# Side-chain chemistry at a nanobody interface with ThiS

A site that mixes hydrocarbon with exposed polar groups poses a double problem: a binder must cover the nonpolar surface closely, yet find a partner for each polar group it shields from water. The site considered here, on the sulfur carrier protein ThiS from Nocardioides, combines aliphatic side chains, an arginine and a loop of small residues with accessible backbone. Every structure and binding outcome below is computed rather than measured.

Target sequence: MQVTLNGTTVPTAATTVAALLVEQYEELAPGCVPTGCAVALNGEVVPRSALAHARLRPSDRVEVVGAVAGG

Starting nanobody sequence: EVQLVESGGGVVQPGRSLRLSCAASGFSISGAEMHWVRQAPGKGLEWIGNIDIDEEPNYNPSLKSLVTISRDDSTNTLYLQMNSLRAEDTAIYYCARIDPEELGGRFKIFDSWGKGTLVTVSS

The two are predicted to dock like this:
Amino acid sequence: MQVTLNGTTVPTAATTVAALLVEQYEELAPGCVPTGCAVALNGEVVPRSALAHARLRPSDRVEVVGAVAGG
Amino acid sequence: EVQLVESGGGVVQPGRSLRLSCAASGFSISGAEMHWVRQAPGKGLEWIGNIDIDEEPNYNPSLKSLVTISRDDSTNTLYLQMNSLRAEDTAIYYCARIDPEELGGRFKIFDSWGKGTLVTVSS
């Protein structure tokens, strides 16, 4: 399926937001620092504990924002 | 259970100041790294800054002249002071706690969020 990650459409086999983030690490690492990331699904924030249960659907929009240097 | 409740939002005039509060329960704020994040209408999330366990604040460079983050350990409350507010500062403001347990051994992701408080800067 295809989803939008930080404004870019990507094909993915992931069915949860947690799986998508792990799959897309190389794309996210330059903009996401290890001190903290905010994650949103379709404009709704998703806490760390909910990521494994946050199901992805075609055309979902995922945003990941790093906690240091504004991204 | 962990809860974060933001308050202090509302309508303010450009150029004014506003202080937001984040009341924490279920954990001690002095033992956590706390962050402020905002989301303007129709836009993505924007990181404002944090305050770590040692009370050392870090700020988004584009905002650091306008904001101050502090906390009061006796009331278990996190604060965001905003000065010289502009229309572009209109957003829902969230406080969040970092989860030190990394996703996939790589990502630290916020584990608790408040419901947000709306700040509207309008004349």

Residues are numbered sequentially along each chain, not by an antibody convention. In the starting model, the binder's third complementarity-determining region (CDR3) lies against the target's helical residues and adjoining loop, while framework Leu45, Trp47 and Trp113 cover neighbouring strand and loop surface. Each candidate carries mutations made in the best binder so far, called the incumbent.

## CDR1 and the base of CDR3

Introduced into the binder, Ser28→Pro leaves the predicted affinity about the same. Neither residue makes a lasting contact with the target from this CDR1 position, which probably explains the indifference, although binder Leu45 gains a contact with target Val39. The starting design remains the incumbent.

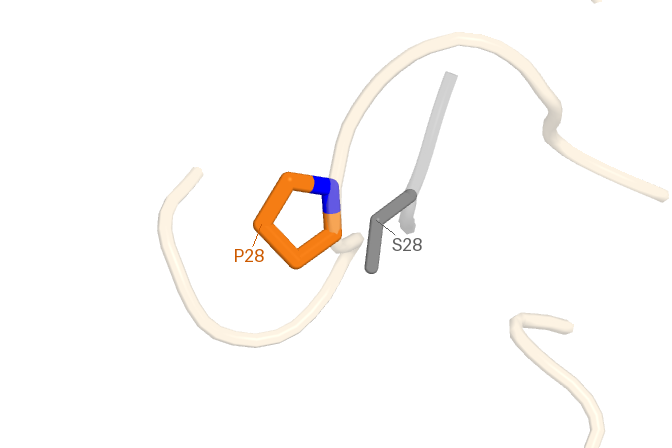
Ser28→Pro is shown with the old side chain gray and the new one orange; target residues, blue in close-ups, are too distant to appear here. These views use one predicted model apiece and draw its polar contacts as dashes; the discussion ignores those that don't recur across predictions.

Bearing Ile98→Leu, the binder is predicted to bind more strongly, and this candidate becomes the incumbent. Isoleucine at the base of CDR3 rests on target Gly36, whereas leucine only grazes target Thr35 and Gly36, so local packing does not explain the gain. Binder Asp111, however, acquires a hydrogen bond to the backbone of target Arg48. Moving the side-chain branch away from the main chain may let the loop settle differently.

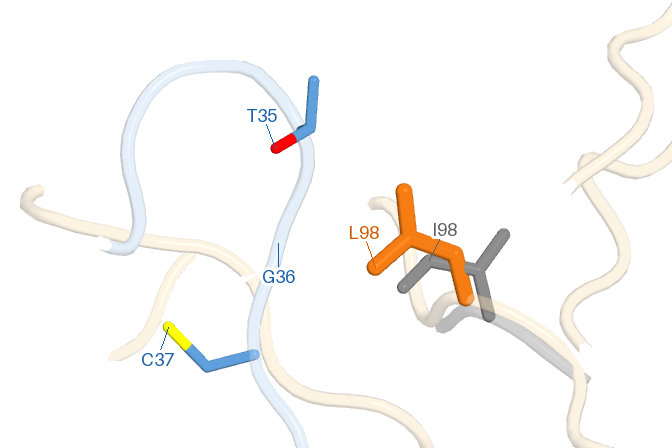
Ile98→Leu is shown beside target Thr35, Gly36 and Cys37.

## CDR3 against the helical face

The Leu103→Asp + Arg106→Leu + Phe107→Gly + Phe110→Asn form is predicted to perform far worse than the incumbent, which is retained. In the incumbent, Leu103, Arg106 and Phe107 together cover a patch that includes target Leu21, Val22, Tyr25 and Leu28, while binder Phe110 lies over target Gly36 to Ala38. The candidate cannot be placed reliably on the target. Loss of nonpolar surface is a likely cause, but no single mutation can be blamed.

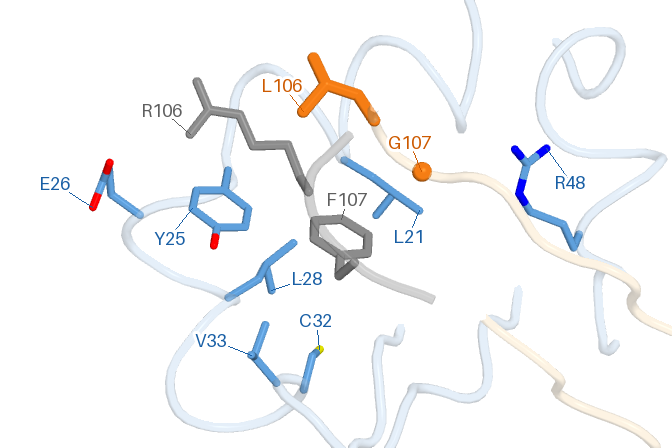
Phe107→Gly and Arg106→Leu are overlaid on the earlier pose, near target Leu21, Tyr25, Leu28 and Cys32.

Following Glu101→Arg + Leu103→Ile + Phe107→Tyr + Asp111→Ile, the binder is expected to bind far less tightly, and the set is discarded. Binder Glu101 and Asp111 both hydrogen-bond to target Arg48 in the incumbent; the candidate has no dependable binding geometry. Removing acids and adding a cation near that arginine may be unfavorable, as may bringing a hydroxyl to the nonpolar patch, but these effects cannot be separated.

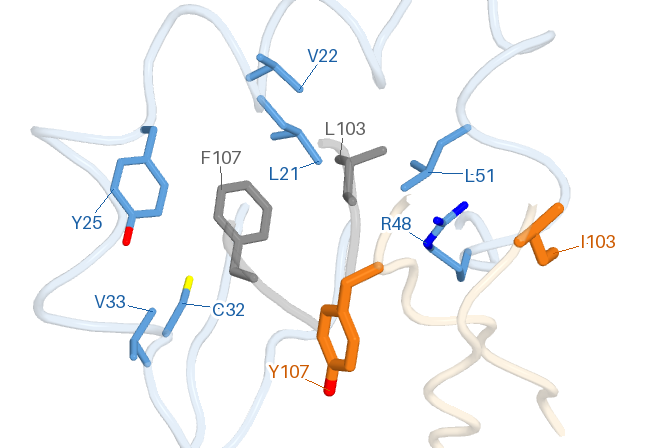
Phe107→Tyr and Leu103→Ile are overlaid on the earlier pose, near target Leu21, Val22, Tyr25 and Arg48.

The verdict on Ile109→Gln is far poorer predicted binding, so isoleucine stays. It sits against target Arg48 and Leu51, and with glutamine the model finds no convincing complex. Arginine offers a hydrocarbon stem as well as a charge, and an amide placed among such surfaces would probably lose its water without gaining hydrogen bonds.

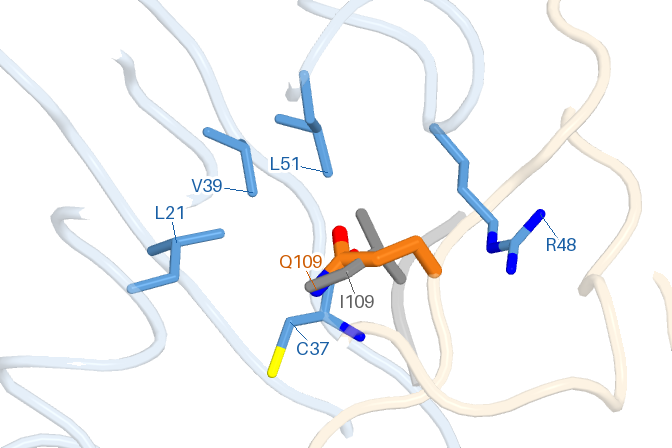
Ile109→Gln is shown among target Leu21, Val39, Arg48 and Leu51.

Introduced at the same position, Ile109→Trp severely compromises the computed affinity and is also dropped. The contacts with target Arg48 and Leu51 give way to an uncertain placement. Hydrophobicity alone therefore seems insufficient, and the indole is probably too large for the space.

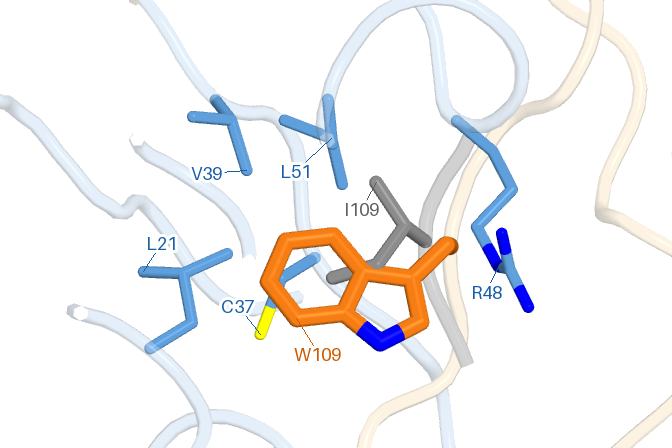
Ile109→Trp is overlaid on the earlier pose, among target Leu21, Val39, Arg48 and Leu51.

Bearing Leu98→Phe + Arg106→Glu + Lys108→Arg + Ile109→Arg, the binder is predicted to bind far less strongly, and the incumbent stands. There, binder Arg106 leans on target Tyr25 and binder Lys108 pairs its backbone with target Cys37, whereas the candidate yields no trustworthy contacts. A cation at binder position 109, beside target Arg48, is a plausible liability, though it is not tested alone.

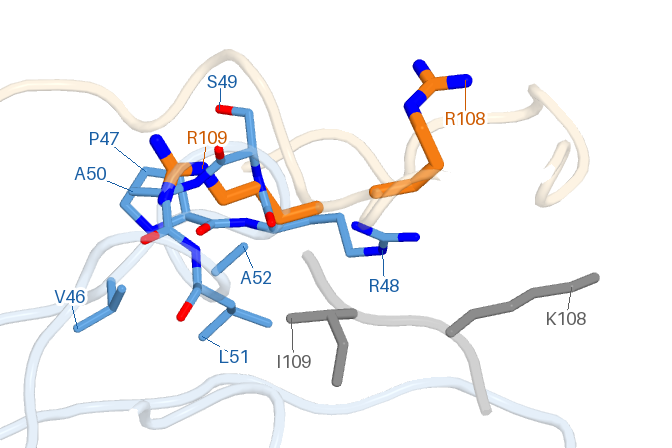
Ile109→Arg and Lys108→Arg are overlaid on the earlier pose, along target Val46 to Ala52.

The Gly104→Phe + Arg106→Asn + Phe107→Gly + Ile109→Ala form performs far worse than the incumbent in the prediction and is set aside. It adds bulk where the binder only brushes target Val22, while shortening side chains that cover target Tyr25, Leu28 and Leu51. No well-defined complex results, suggesting that the new ring cannot make up for packing removed elsewhere.

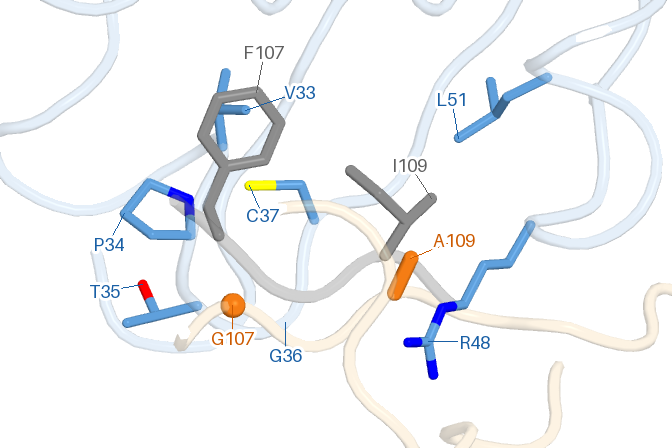
Phe107→Gly and Ile109→Ala are shown with target Val33 to Cys37, Arg48 and Leu51.

## The backbone pairing and its flanks

Following Phe110→Leu, the binder is expected to bind more tightly, and the mutation joins Leu98 in the incumbent. Leucine preserves the main-chain hydrogen bonds to target Cys37 and Arg48 and the packing on target Cys37 and Ala38, giving up that on Gly36. Binder Trp47 also shifts from target Val68 to Gly66. A smaller nonpolar side chain may fit more easily beside the paired backbones.

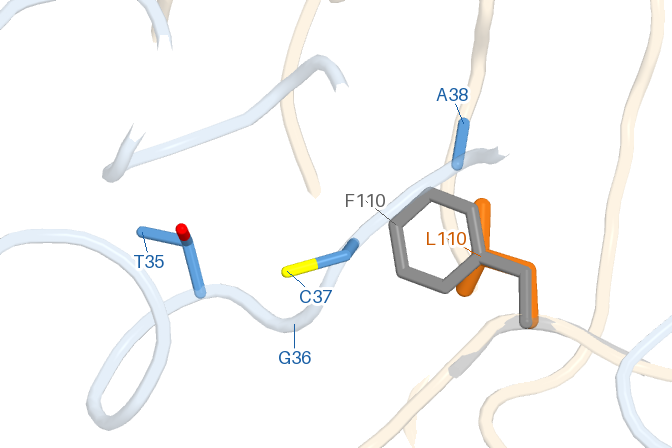
Phe110→Leu is shown against target Thr35 to Ala38.

The result of Leu103→Trp is poorer predicted binding, and leucine is kept. Tryptophan retains the contacts with target Ala18, Leu21, Val22 and Arg48 and also reaches Leu51, while binder Asp99 gains a salt bridge to target Arg48. However, binder Trp47 loses target Gly66, and binder Ile109 loses target Val39. The larger ring may extend its own packing at the expense of the wider fit.

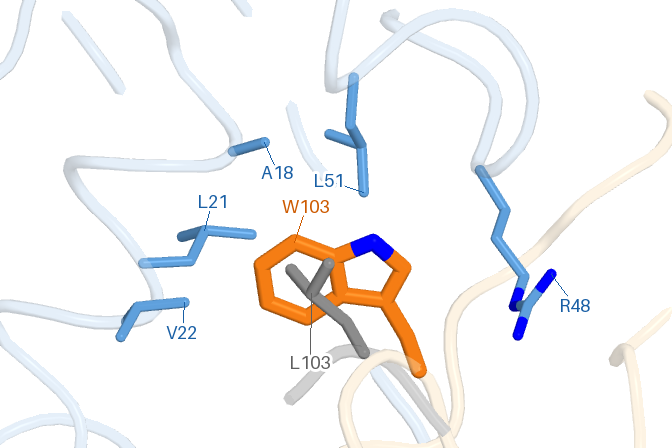
Leu103→Trp is shown with target Ala18, Leu21, Val22, Arg48 and Leu51.

Introduced instead, Leu103→Ala also lowers the computed affinity and is not retained. Alanine keeps no stable contact with the target, presumably because it is too short. Binder Glu102 forms a salt bridge with target Arg48, but binder Asp99 and Glu101 lose their contacts with that residue, and the new ion pair apparently does not repay the losses.

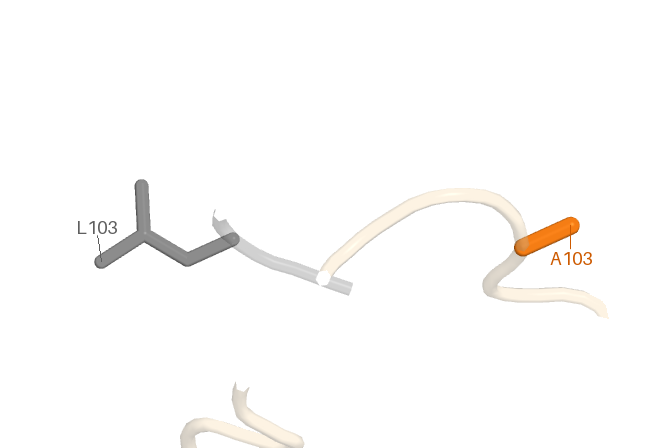
Leu103→Ala is shown with the old binder overlaid on the new pose and no target residue near enough to draw.

Bearing Glu33→Gln, the binder has essentially unchanged predicted strength, and the incumbent stays. Both CDR1 side chains merely skim target Thr35, so the charge seems to matter little. Binder Leu45 loses its contact with target Val65 at no evident cost.

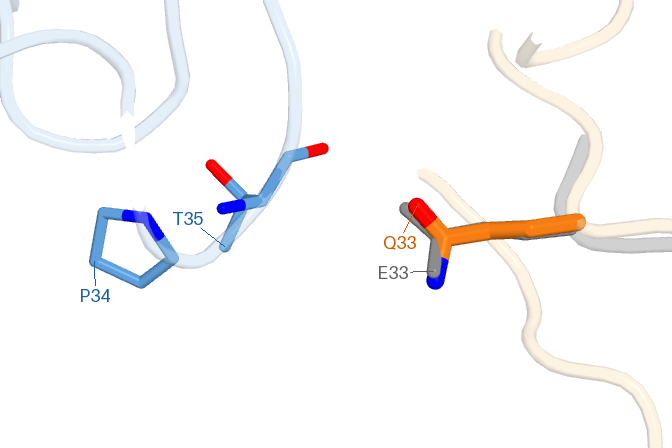
Glu33→Gln is shown beside target Pro34 and Thr35.

## The central CDR3 segment

The Glu33→Tyr + Leu103→Ala + Phe107→Leu + Ile109→Val form is predicted to perform on a par with the incumbent and is not adopted. Binder Tyr33 now rests on target Thr35, and binder Leu107 keeps the contacts of phenylalanine while adding target Ala29. Valine, like isoleucine, meets target Val39, Arg48 and Leu51, but alanine scarcely reaches target Arg48. Since Leu103→Ala alone is unfavorable, the other mutations appear collectively to offset it.

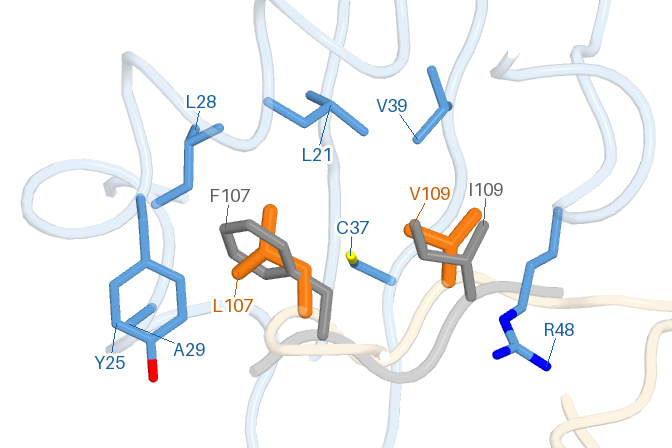
Phe107→Leu and Ile109→Val are shown with target Leu21, Tyr25, Leu28, Ala29, Val39 and Arg48.

Following Leu98→Ile + Phe107→Leu + Ile109→Tyr + Leu110→Gly, the binder is expected to bind far less tightly, and the incumbent is unchanged. The candidate has no reliable orientation on the target. Tyrosine may crowd the space between target Val39, Arg48 and Leu51, while glycine removes the side chain covering target Cys37 and Ala38. The set also reverses the earlier gain at binder position 98.

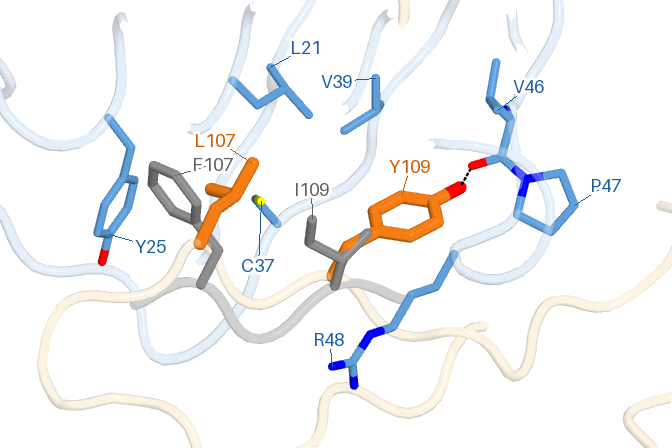
Phe107→Leu and Ile109→Tyr are shown with target Leu21, Tyr25, Val39 and Arg48.

The net effect of Asn50→Leu + Leu103→Phe + Lys108→Ile + Ile109→Leu is poorer modelled binding, so none is carried forward. Binder Ile108 keeps the backbone bond to target Cys37, but binder Leu50 loses a marginal contact with target Thr35. Phenylalanine trades target Leu21 and Val22 for Leu51, and binder Leu109 retains only target Arg48. All the new residues are hydrophobic, which points to shape as a possible difficulty.

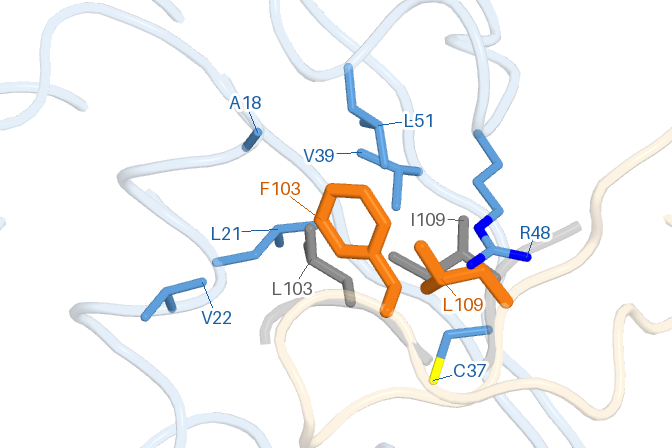
Leu103→Phe and Ile109→Leu are shown with target Ala18, Leu21, Val22, Val39, Arg48 and Leu51.

Introduced alone, Leu110→Lys greatly reduces the predicted affinity and is rejected. Leucine covers target Cys37 and Ala38, whereas lysine leaves the complex poorly defined. Although the hydrogen bonds here belong to the main chain, the side chain clearly matters to the prediction, probably because a charge is costly to bury on this surface.

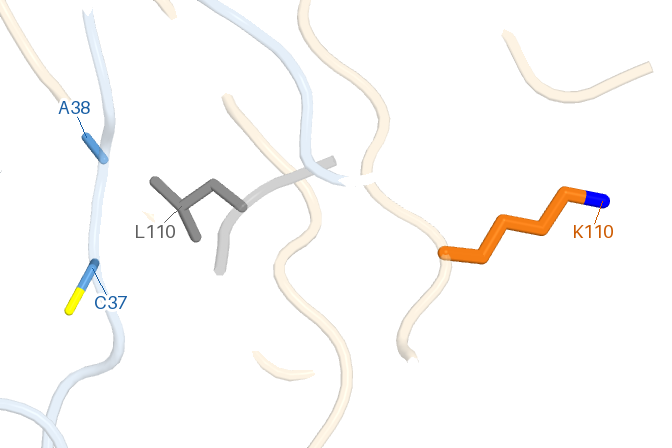
Leu110→Lys is overlaid on the earlier pose, beside target Cys37 and Ala38.

## The target loop around Thr35

Bearing Glu33→Tyr + Leu98→Tyr + Phe107→Val + Lys108→Pro, the binder is predicted to bind far more strongly, and it becomes the incumbent. Both tyrosines lie against target Thr35, with binder Tyr98 also covering target Gly36, where their predecessors make only glancing contact. Valine gives up target Leu21 but keeps Tyr25, Leu28 and Cys32. Proline preserves the backbone bond to target Cys37 and adds packing on target Cys32, Val33 and Gly36.

Elsewhere, binder Asn50 gains a hydrogen bond to target Thr35 and binder Ile109 reaches target Leu21, while binder Asp99, Glu101 and Leu103 each give up some contact. Proline can still accept a hydrogen bond through its carbonyl, and its ring may stiffen CDR3 while the tyrosines enclose the target loop. The credit nevertheless belongs to the whole set.

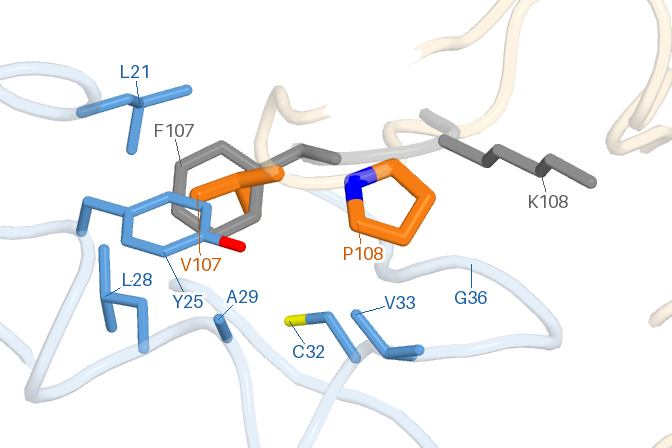
Phe107→Val and Lys108→Pro are shown with target Tyr25, Leu28, Cys32, Val33 and Gly36.

The Asn50→Phe form is predicted to perform far worse than the incumbent, and asparagine stays. The ring at this CDR2 position meets target Thr35 and Ala67 but cannot reproduce the hydrogen bond to the threonine. The added packing seems a poor exchange for that polar partner, and crowding may contribute.

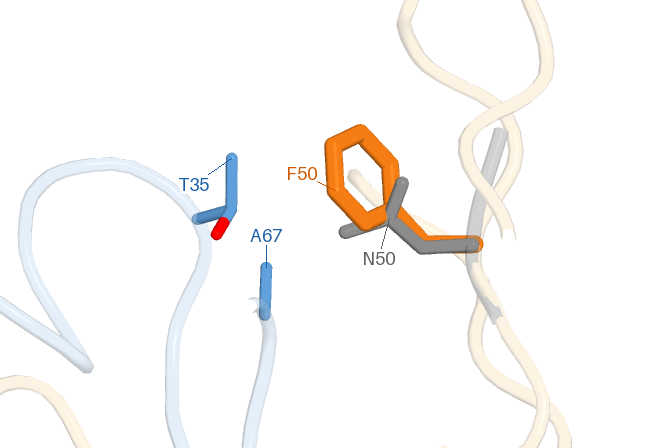
Asn50→Phe is shown with target Thr35 and Ala67.

## What the site asks of a binder

The best design overall carries Glu33→Tyr + Ile98→Tyr + Phe107→Val + Lys108→Pro + Phe110→Leu and is predicted to bind far better than the starting nanobody.

Final sequence: EVQLVESGGGVVQPGRSLRLSCAASGFSISGAYMHWVRQAPGKGLEWIGNIDIDEEPNYNPSLKSLVTISRDDSTNTLYLQMNSLRAEDTAIYYCARYDPEELGGRVPILDSWGKGTLVTVSS

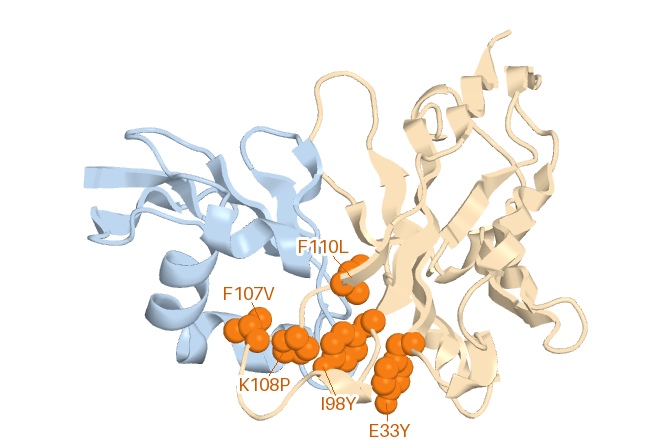
The final complex is shown with the target pale blue, the binder pale orange and side chains that differ from the start as orange spheres.

The predictions favor an interface built on binder residues 107 to 110, whose main chain pairs with target Cys37 and Arg48 and whose side chains are compact and nonpolar. Binder position 109 appears especially selective: isoleucine suits it, and valine is tolerated in one combination. Leucine is preferred to phenylalanine at 110. Valine at 107 and proline at 108 are favored as a group with tyrosines at 33 and 98, which cover target Thr35.

Around this core, the models favor a hydrogen-bonding asparagine at binder position 50. Leucine is the best residue tested singly at 103, although it is not among the steady contacts of the final complex. Binder Asp111 rests on target Arg48, and framework Leu45, Trp47 and Trp113 supply further packing, but their individual contributions are untested.

The predictions disfavor a polar or very bulky side chain at binder position 109, lysine at 110, phenylalanine in place of the hydrogen-bonded Asn50, and the removal of several nonpolar CDR3 contacts at once. Added hydrophobic surface appears to help only where it fits the available space and leaves the target's polar groups with partners.